Side-chain substitutions in a minibinder against a CheW-like domain

An isoleucine that offers both its backbone and its side chain to a partner marks the binding site on this target, a CheW-like domain-containing protein from Betaproteobacteria.

Target sequence: MSSTAPNDTAAQFLTFALGEEVFAMDIRTVREIIQHGPMTTVPLMPSFVRGVINLRGAVVPVIDLHARFGRPPARVGKKTCIVIFDAMRQIDGLNERVELGLMVDAVSEVIDIPAAQIEPPPNFGTTVRRDFIRGMGKVGARFVIILEPDRAFDVAEMAEICASSQGQQGIPEPLAA

Starting 72-residue minibinder: GPNRIIIKTKRRGSSEENVFEVPKSKEKAAIREIRREAARNGISKVLIIRQVDDDGTEEITVLLLDPKDASQ

Computed backbone of the complex, before any changes:
């Protein structure tokens, strides 16, 4: 165990589970984590969009990460959460922020991963498309898959889902009793 | 009661936490004040975790993340 504090900046990551696998994402994009709850299905959604939720007046699409990765749709369990995050896209030099939800099997913790402990994604052997992966983070004796959520979705398409859904009534807020 | 929520504030990696209860109508104001206090103490990022306890009580954990941000 090294007690030396290297001078490289460690990035902070939220870890979460999909089945038996542990993933991570950059904490700076994460806004909040909410319990899974009722969602509204909206027509013309991609198959990996589980539905939309009303988050304090904003319509937020919720992505089923199992389905996005070509797996059977997630089974909702006791620990199922929605990770609310900001996705960014660039249109003609302008950055647009789109708020999205990731449906995951469980959220674990926030960890530090120094840049020196992040390896490039392997050429093969991952269960997720390589272009969705920022890298493999070494955490103790294991590796976690660090996602680039902006690469896993067409952010422009997600923004259109938000816009087309904002006029719809009956979208429930999460955490409603 | 059903119109009250529990808010916990906690620094990552610390066993210390502050726990208090507010009316649901005061939730946004309480979180804004927690964010302002965190910023005054050099905490640039917080994580909001919303859940409902087994007894139906809404609980919000505000996790204060370390100020390791070197961004401009």
């Amino acid at each position: 165990m090294s007690s030396t504090a290297p001078n490289d900046t460690a990035a902070q990551f939220l870890t979460f589970a999909l089945g038996e696998e542990v993933f991570a994402m950059d904490i700076r994009t994460v806004r909040e984590i909410i319990q899974h709850g009722p969602m509204t299905t909206v027509p013309l959604m991609p198959s990996f969009v589980r539905g939309v939720i009303n988050l304090r007046g904003a319509v937020v699409p919720v992505i089923d990460l199992h389905a996005r990765f070509g797996r059977p749709p997630a089974r909702v369990g006791k620990k199922t959460c929605i990770v609310i995050f900001d996705a960014m896209r660039q249109i003609d030099g302008l950055n647009e922020r789109v708020e999205l939800g990731l449906m995951v099997d469980a959220v674990s913790e926030v960890i530090d991963i120094p840049a020196a402990q992040i390896e490039p994604p392997p050429n093969f052997g991952t269960t997720v498309r390589r272009d969705f992966i920022r890298g493999m983070g070494k955490v103790g004796a294991r590796f976690v898959i660090i996602l680039e959520p902006d690469r896993a979705f067409d952010v422009a398409e997600m923004a259109e889902i938000c816009a087309s859904s904002q006029g719809q009534q009956g979208i429930p807020e999460p955490l409603a009793a | 009661g059903p119109n009250r929520i529990i808010i916990k504030t906690k620094r990552r990696g610390s066993s210390e936490e502050n726990v208090f209860e507010v009316p649901k109508s005061k939730e946004k104001a309480a979180i804004r004040e927690i964010r302002r206090e965190a910023a005054r103490n050099g905490i640039s990022k917080v994580l909001i975790i919303r859940q409902v306890d087994d007894d139906g009580t809404e609980e919000i954990t505000v996790l204060l993340l370390d100020p390791k941000d070197a961004s401009q």

That isoleucine is the target's Ile33. The binder's third strand paired with it and with target Gln35 through backbone hydrogen bonds, while the fourth strand and a loop bearing Arg12 lay against target Val110. All structures were predicted, and each verdict on binding came from scoring them, not from measurement. Every variant was made from, and compared with, the best design so far, called the parent.

1. Lys45 to Met, Leu65 to Tyr and Ala70 to Ser gave a variant far inferior by the score, with no reliable binding arrangement. In the parent, Lys45 hydrogen-bonded to the backbone of target Val30, Leu65 rested on target Ile27 and Val110, and Ala70 made no lasting contact. Methionine cannot supply that bond and tyrosine may have crowded the patch, but neither was tested alone.

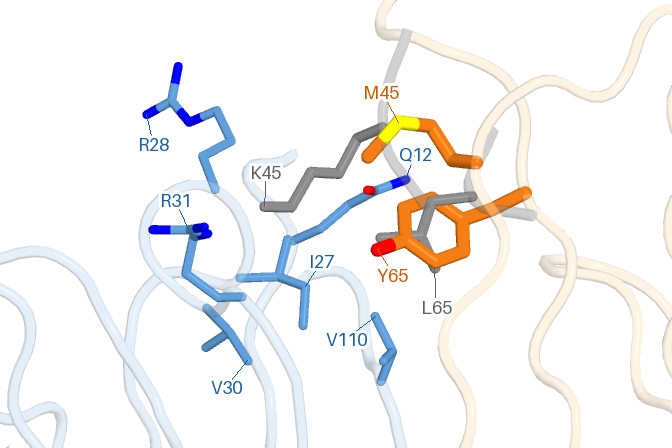
Leu65 to Tyr and Lys45 to Met near target Ile27, Val30 and Val110, with old side chains gray, new ones orange and target residues blue. Throughout, dashed lines are the polar contacts of just the one model drawn; the description keeps to bonds found in a majority of the models.

2. Glu58 to Pro with Leu65 to Ile, both in the fourth strand, was superior by the score and became the parent. Ile65 kept the contacts with target Ile27 and Val110, while Pro58 gave up a marginal one with target Leu175. Elsewhere, Lys45 reached target Ile27, Arg50 reached target Ala176, and Asp66 gained a backbone hydrogen bond to target Gln12. Either substitution could have improved the fit.

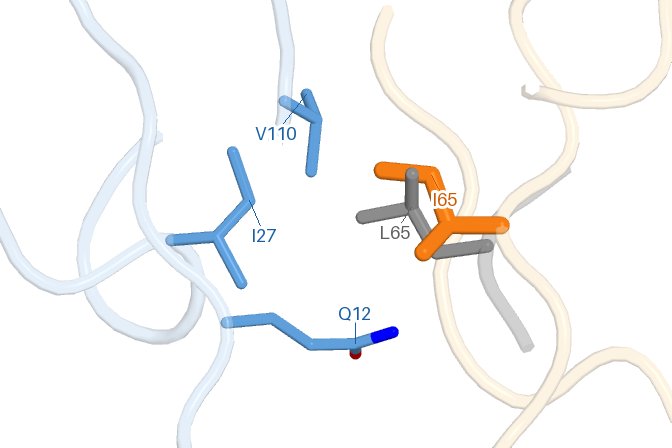
Leu65 to Ile beside target Gln12, Ile27 and Val110.

3. Ile65 to Phe with Asp66 to Asn was inferior by the score. The ring still met target Ile27 and Val110, but Asn66 only grazed target Gln12, and Gln51 left target Gln35. Because the lost bond to Gln12 involved the backbone, a local displacement seemed a plausible cause.

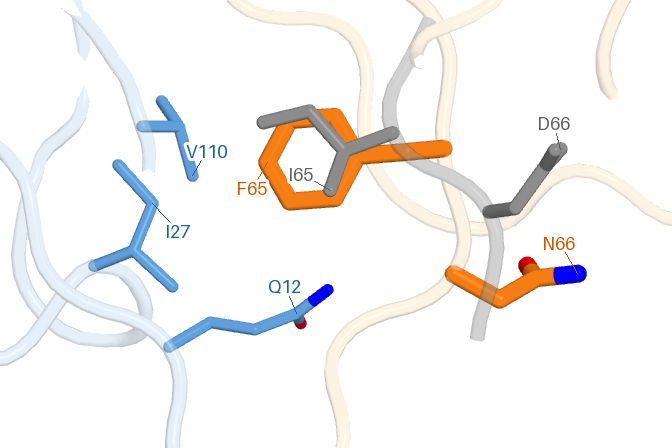
Ile65 to Phe and Asp66 to Asn near target Gln12, Ile27 and Val110.

4. With Arg12 to Leu and Ile48 to Lys, the design was far inferior by the score and could not be placed confidently. Arg12 had formed a salt bridge with target Asp112 and a hydrogen bond to the backbone of target Val110; leucine's side chain can do neither. Ile48 had paired with target Ile33 through its backbone, and a charge there may have disturbed the strand.

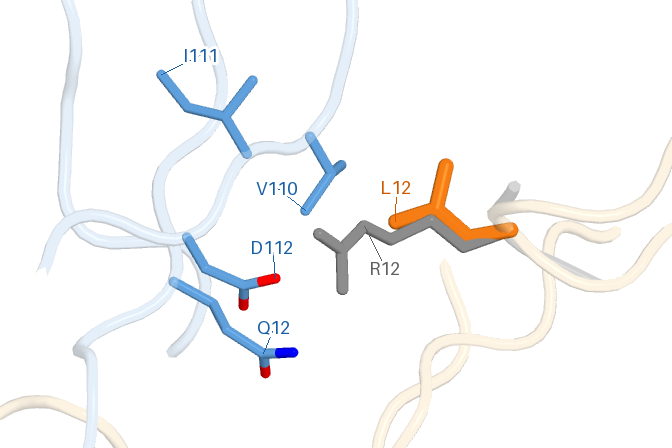
Arg12 to Leu, overlaid on the parent's pose, near target Val110, Ile111 and Asp112.

5. Arg50 to Tyr alone proved inferior by the score. Tyrosine preserved the strand pairing and lay against target Glu32 and Ile34, but lost the salt bridge to Glu32 and the contacts with target Ala176 and Ala177. The binder's contacts with target Gln35 through Gln51, and with Gln12, also disappeared. In this parent, those losses apparently outweighed removing a positive charge near target Arg56.

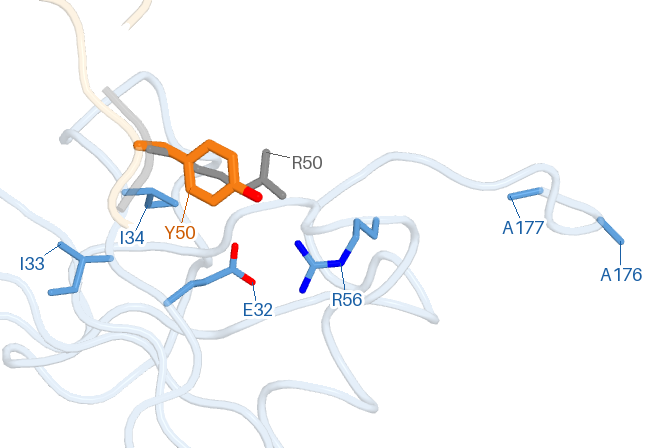
Arg50 to Tyr among target Glu32, Ile34, Arg56, Ala176 and Ala177.

6. Leu47 to Ala, Gln51 to Phe and Lys68 to Phe were together far inferior by the score, leaving the binder's position uncertain. Leu47 had covered target Glu32 and Ile33, Gln51 had touched target Gln35, and Lys68 had touched target Asp112. Alanine probably left a gap beside the paired strands, although the other substitutions may have contributed.

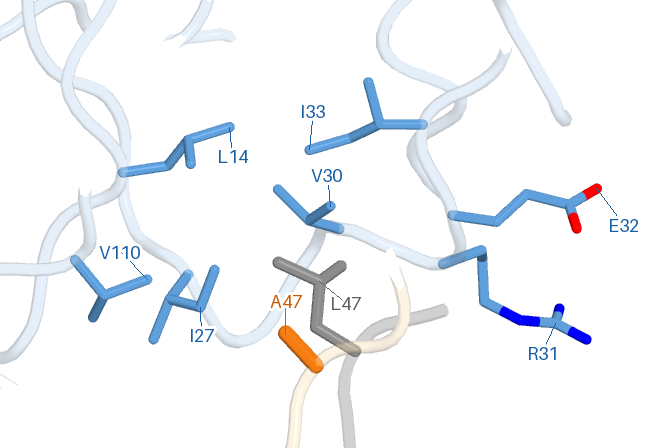
Leu47 to Ala near target Ile27, Val30, Glu32 and Ile33.

7. The score rated Ile49 to Leu with Leu63 to Ala inferior. Leu49 still contacted target Ile33, but Ala63 lost a faint contact with target Val110, and Ile65 slipped off target Ile27. Changing the shape of one side chain and shortening another may have loosened the hydrophobic face.

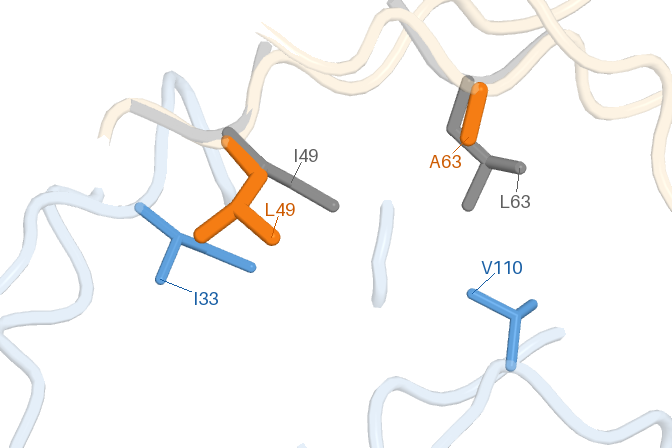
Ile49 to Leu and Leu63 to Ala near target Ile33 and Val110.

8. Arg12 to Tyr, Leu47 to Tyr and Ile65 to Leu produced a design far inferior by the score, without a dependable pose. Leu65 had been tolerated at the start, so the tyrosines were the likelier causes. One removed the charge that paired with target Asp112, and the other added bulk where leucine had met target Glu32 and Ile33.

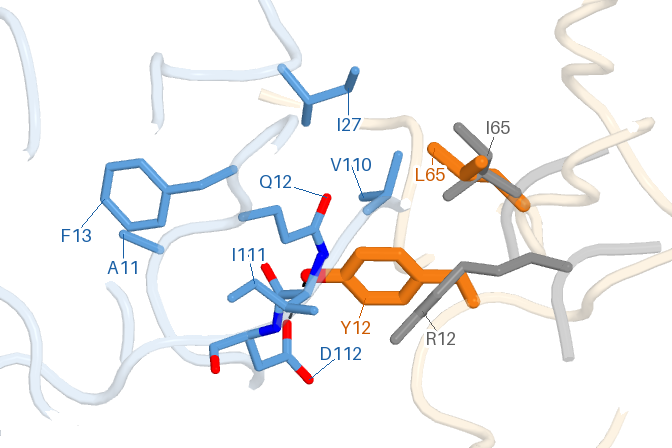
Arg12 to Tyr and Ile65 to Leu near target Ile27, Val110 and Asp112.

9. Ile65 to Met with Asp66 to Asn was inferior by the score. Methionine touched target Val110 but not Ile27, Asn66 lost the bond to target Gln12, and Arg50 left target Ala176. Since variant 3 shared Asn66 and the same lost bond, position 65 could not be blamed alone.

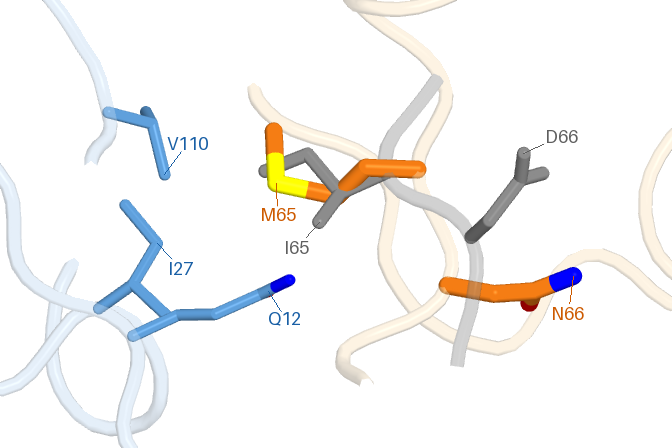
Ile65 to Met and Asp66 to Asn beside target Gln12, Ile27 and Val110.

10. Lys45 to Phe and Val52 to Tyr, both in the third strand, left the design inferior by the score. Phe45 touched target Ile27 but could not reproduce lysine's hydrogen bonds to the backbone of target Ile27 and Val30. Tyr52 retained the backbone bond to target Gln35 and the contact with Leu175, but lost Ala176. The binder shifted, separating Ile65 from target Ile27 and Asp66 from target Gln12.

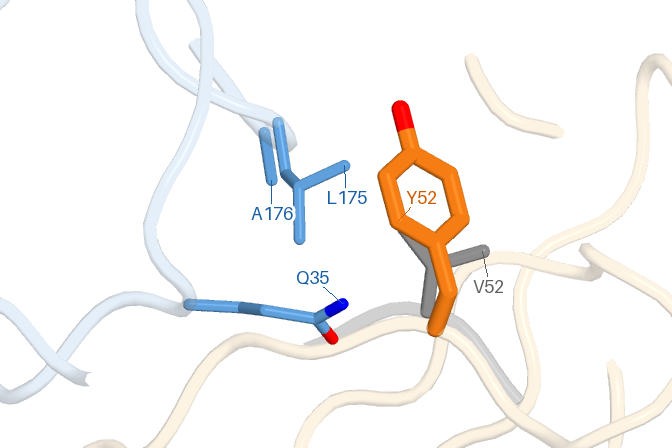
Val52 to Tyr near target Gln35, Leu175 and Ala176.

11. Combining Leu47 to Ile, Arg50 to Glu and Gln51 to Phe was inferior by the score. Ile47 kept target Ile33 and exchanged Glu32 for Ile27 and Val30, while Phe51 extended from target Gln35 to Cys81. Glu50, however, replaced a salt bridge with a like charge beside target Glu32 and lost Ala176 and Ala177. Repulsion may have outweighed the added packing.

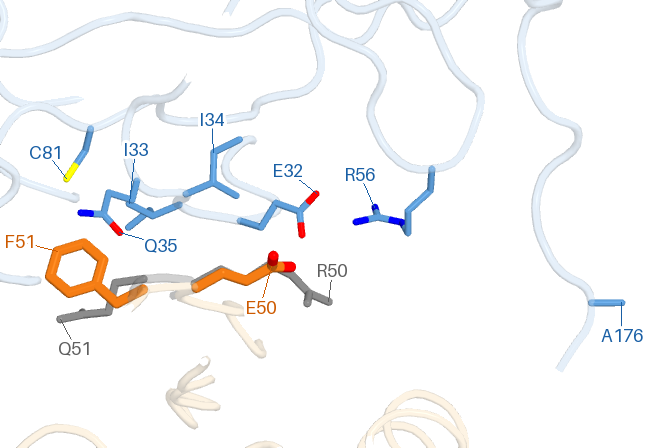
Arg50 to Glu and Gln51 to Phe near target Glu32, Gln35, Arg56 and Cys81.

12. Leu63 to Ile was about equal by the score, and the parent was retained. The faint contact with target Val110 vanished, while Leu47 gained one with target Ile27. Direct contact from position 63 thus seemed to matter little.

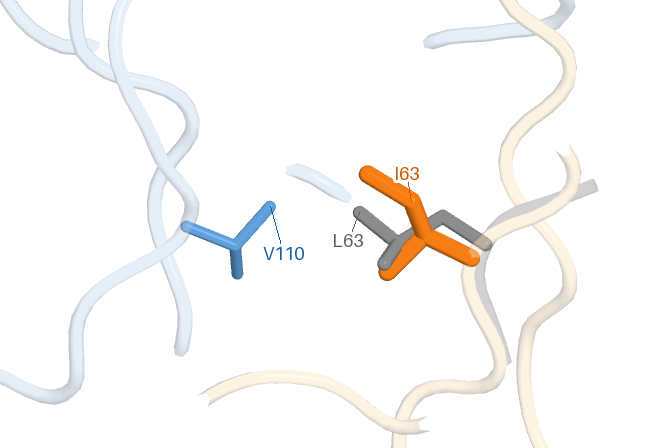
Leu63 to Ile near target Val110.

13. Leu63 to Phe was far inferior by the score. The ring pressed against target Glu109 and Val110, and Ile49 reached target Val107, but the binder moved. Arg12 lost its hydrogen bond and packing at target Val110, and Lys45 its packing on target Ile27. The larger side chain appeared to gain contacts by displacing more useful ones.

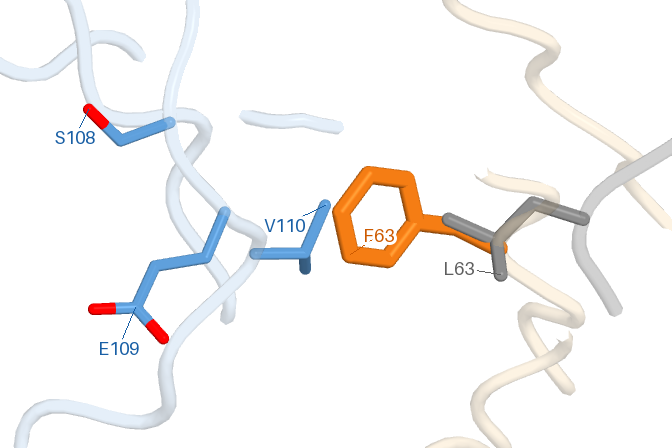
Leu63 to Phe beside target Ser108, Glu109 and Val110.

14. Leu47 to Tyr, now alone, was far inferior by the score and gave no trustworthy pose. The space that leucine filled against target Glu32 and Ile33 presumably could not accept a large ring with a polar tip. This substitution could by itself have accounted for variant 8.

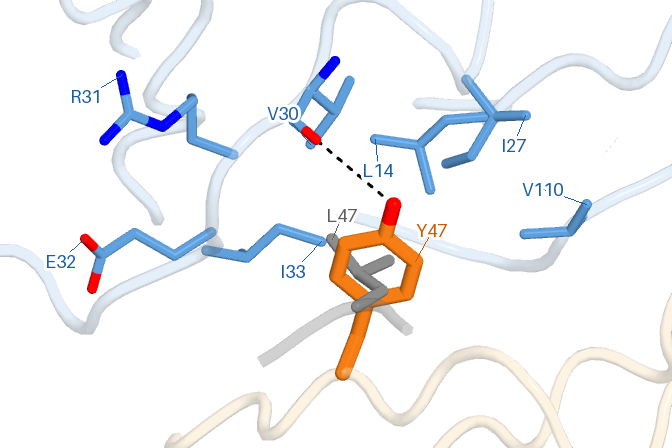
Leu47 to Tyr among target Leu14, Ile27, Val30, Glu32 and Ile33.

15. Lys68 to Pro, in the loop after the fourth strand, was superior by the score and was carried forward. Lysine had lain against target Asp112 without a salt bridge, whereas proline settled on target Ala10 and Gln12. Its ring restricts the backbone and may have steadied the loop while adding a compact packing surface.

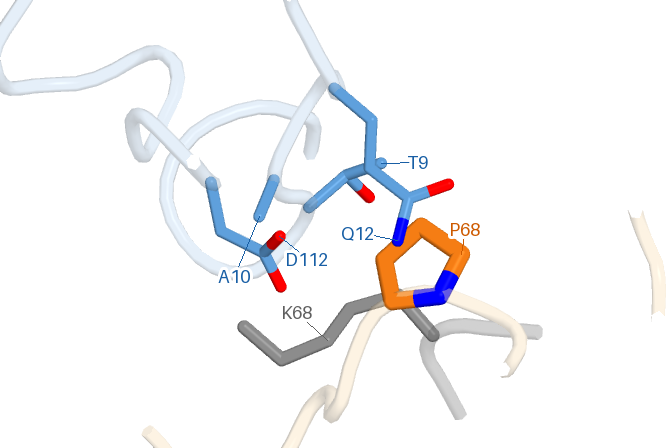
Lys68 to Pro near target Ala10, Gln12 and Asp112.

16. Arg50 to Tyr, Gln51 to Met and Val62 to Leu together were superior by the score and were kept. Tyr50 gave up the salt bridge but lay across target Glu32, Ile34, Ala176 and Ala177, with no like charge near Arg56. Met51 spanned target Gln35 and Cys81, and Leu62 made no persistent target contact. Lys45 lost its bond to target Ile27, and Leu47 its contact with target Val30. Tyr50 had been inferior alone in variant 5, so its value probably depended on its companions or on Pro68.

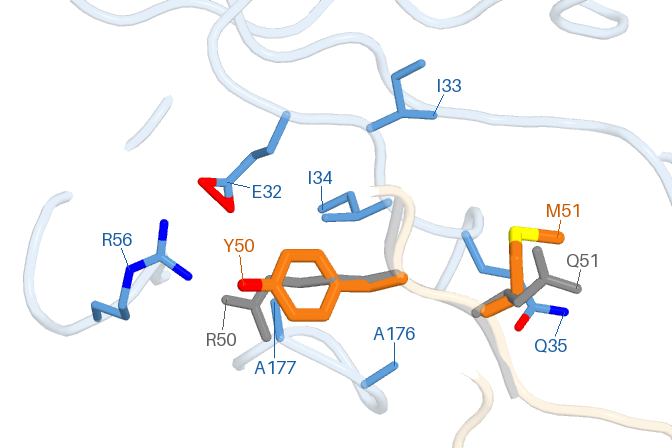
Arg50 to Tyr and Gln51 to Met near target Glu32, Ile34, Gln35, Ala176 and Ala177.

Variant 16 was the best overall, far superior to the starting design by the score, with a confidently predicted interface. It carried Tyr50, Met51, Pro58, Leu62, Ile65 and Pro68.

Final sequence: GPNRIIIKTKRRGSSEENVFEVPKSKEKAAIREIRREAARNGISKVLIIYMVDDDGTPEITLLLIDPPDASQ

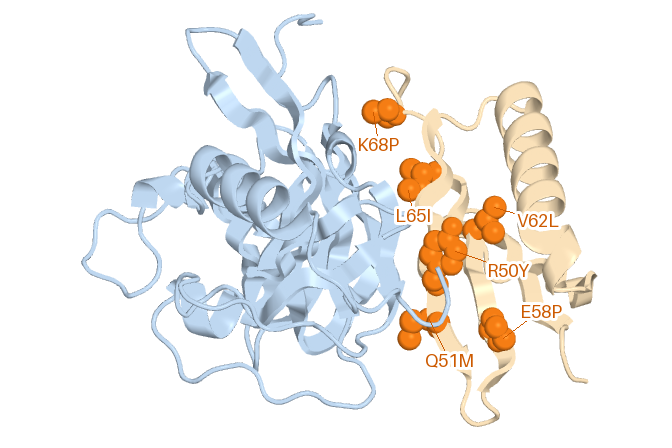
The final complex, with the target pale blue, the binder pale orange and side chains that differ from the start as orange spheres.

For this target, the predictions favored a binder strand paired with target Ile33 and Gln35, with medium-sized aliphatic side chains, Leu47, Ile49 and Ile65, covering target Ile33, Ile27 and Val110. The best designs kept Arg12 against target Asp112 and Val110, Lys45 at the backbone of target Val30, and Asp66 at target Gln12, although none of these was varied alone. Proline was favored at binder position 68. Position 50 suited arginine, or tyrosine in the final setting, where Met51 reached target Cys81. The predictions argued most clearly against tyrosine at 47 and phenylalanine at 63, and more tentatively against alanine at 47, asparagine at 66 and a negative charge facing target Glu32.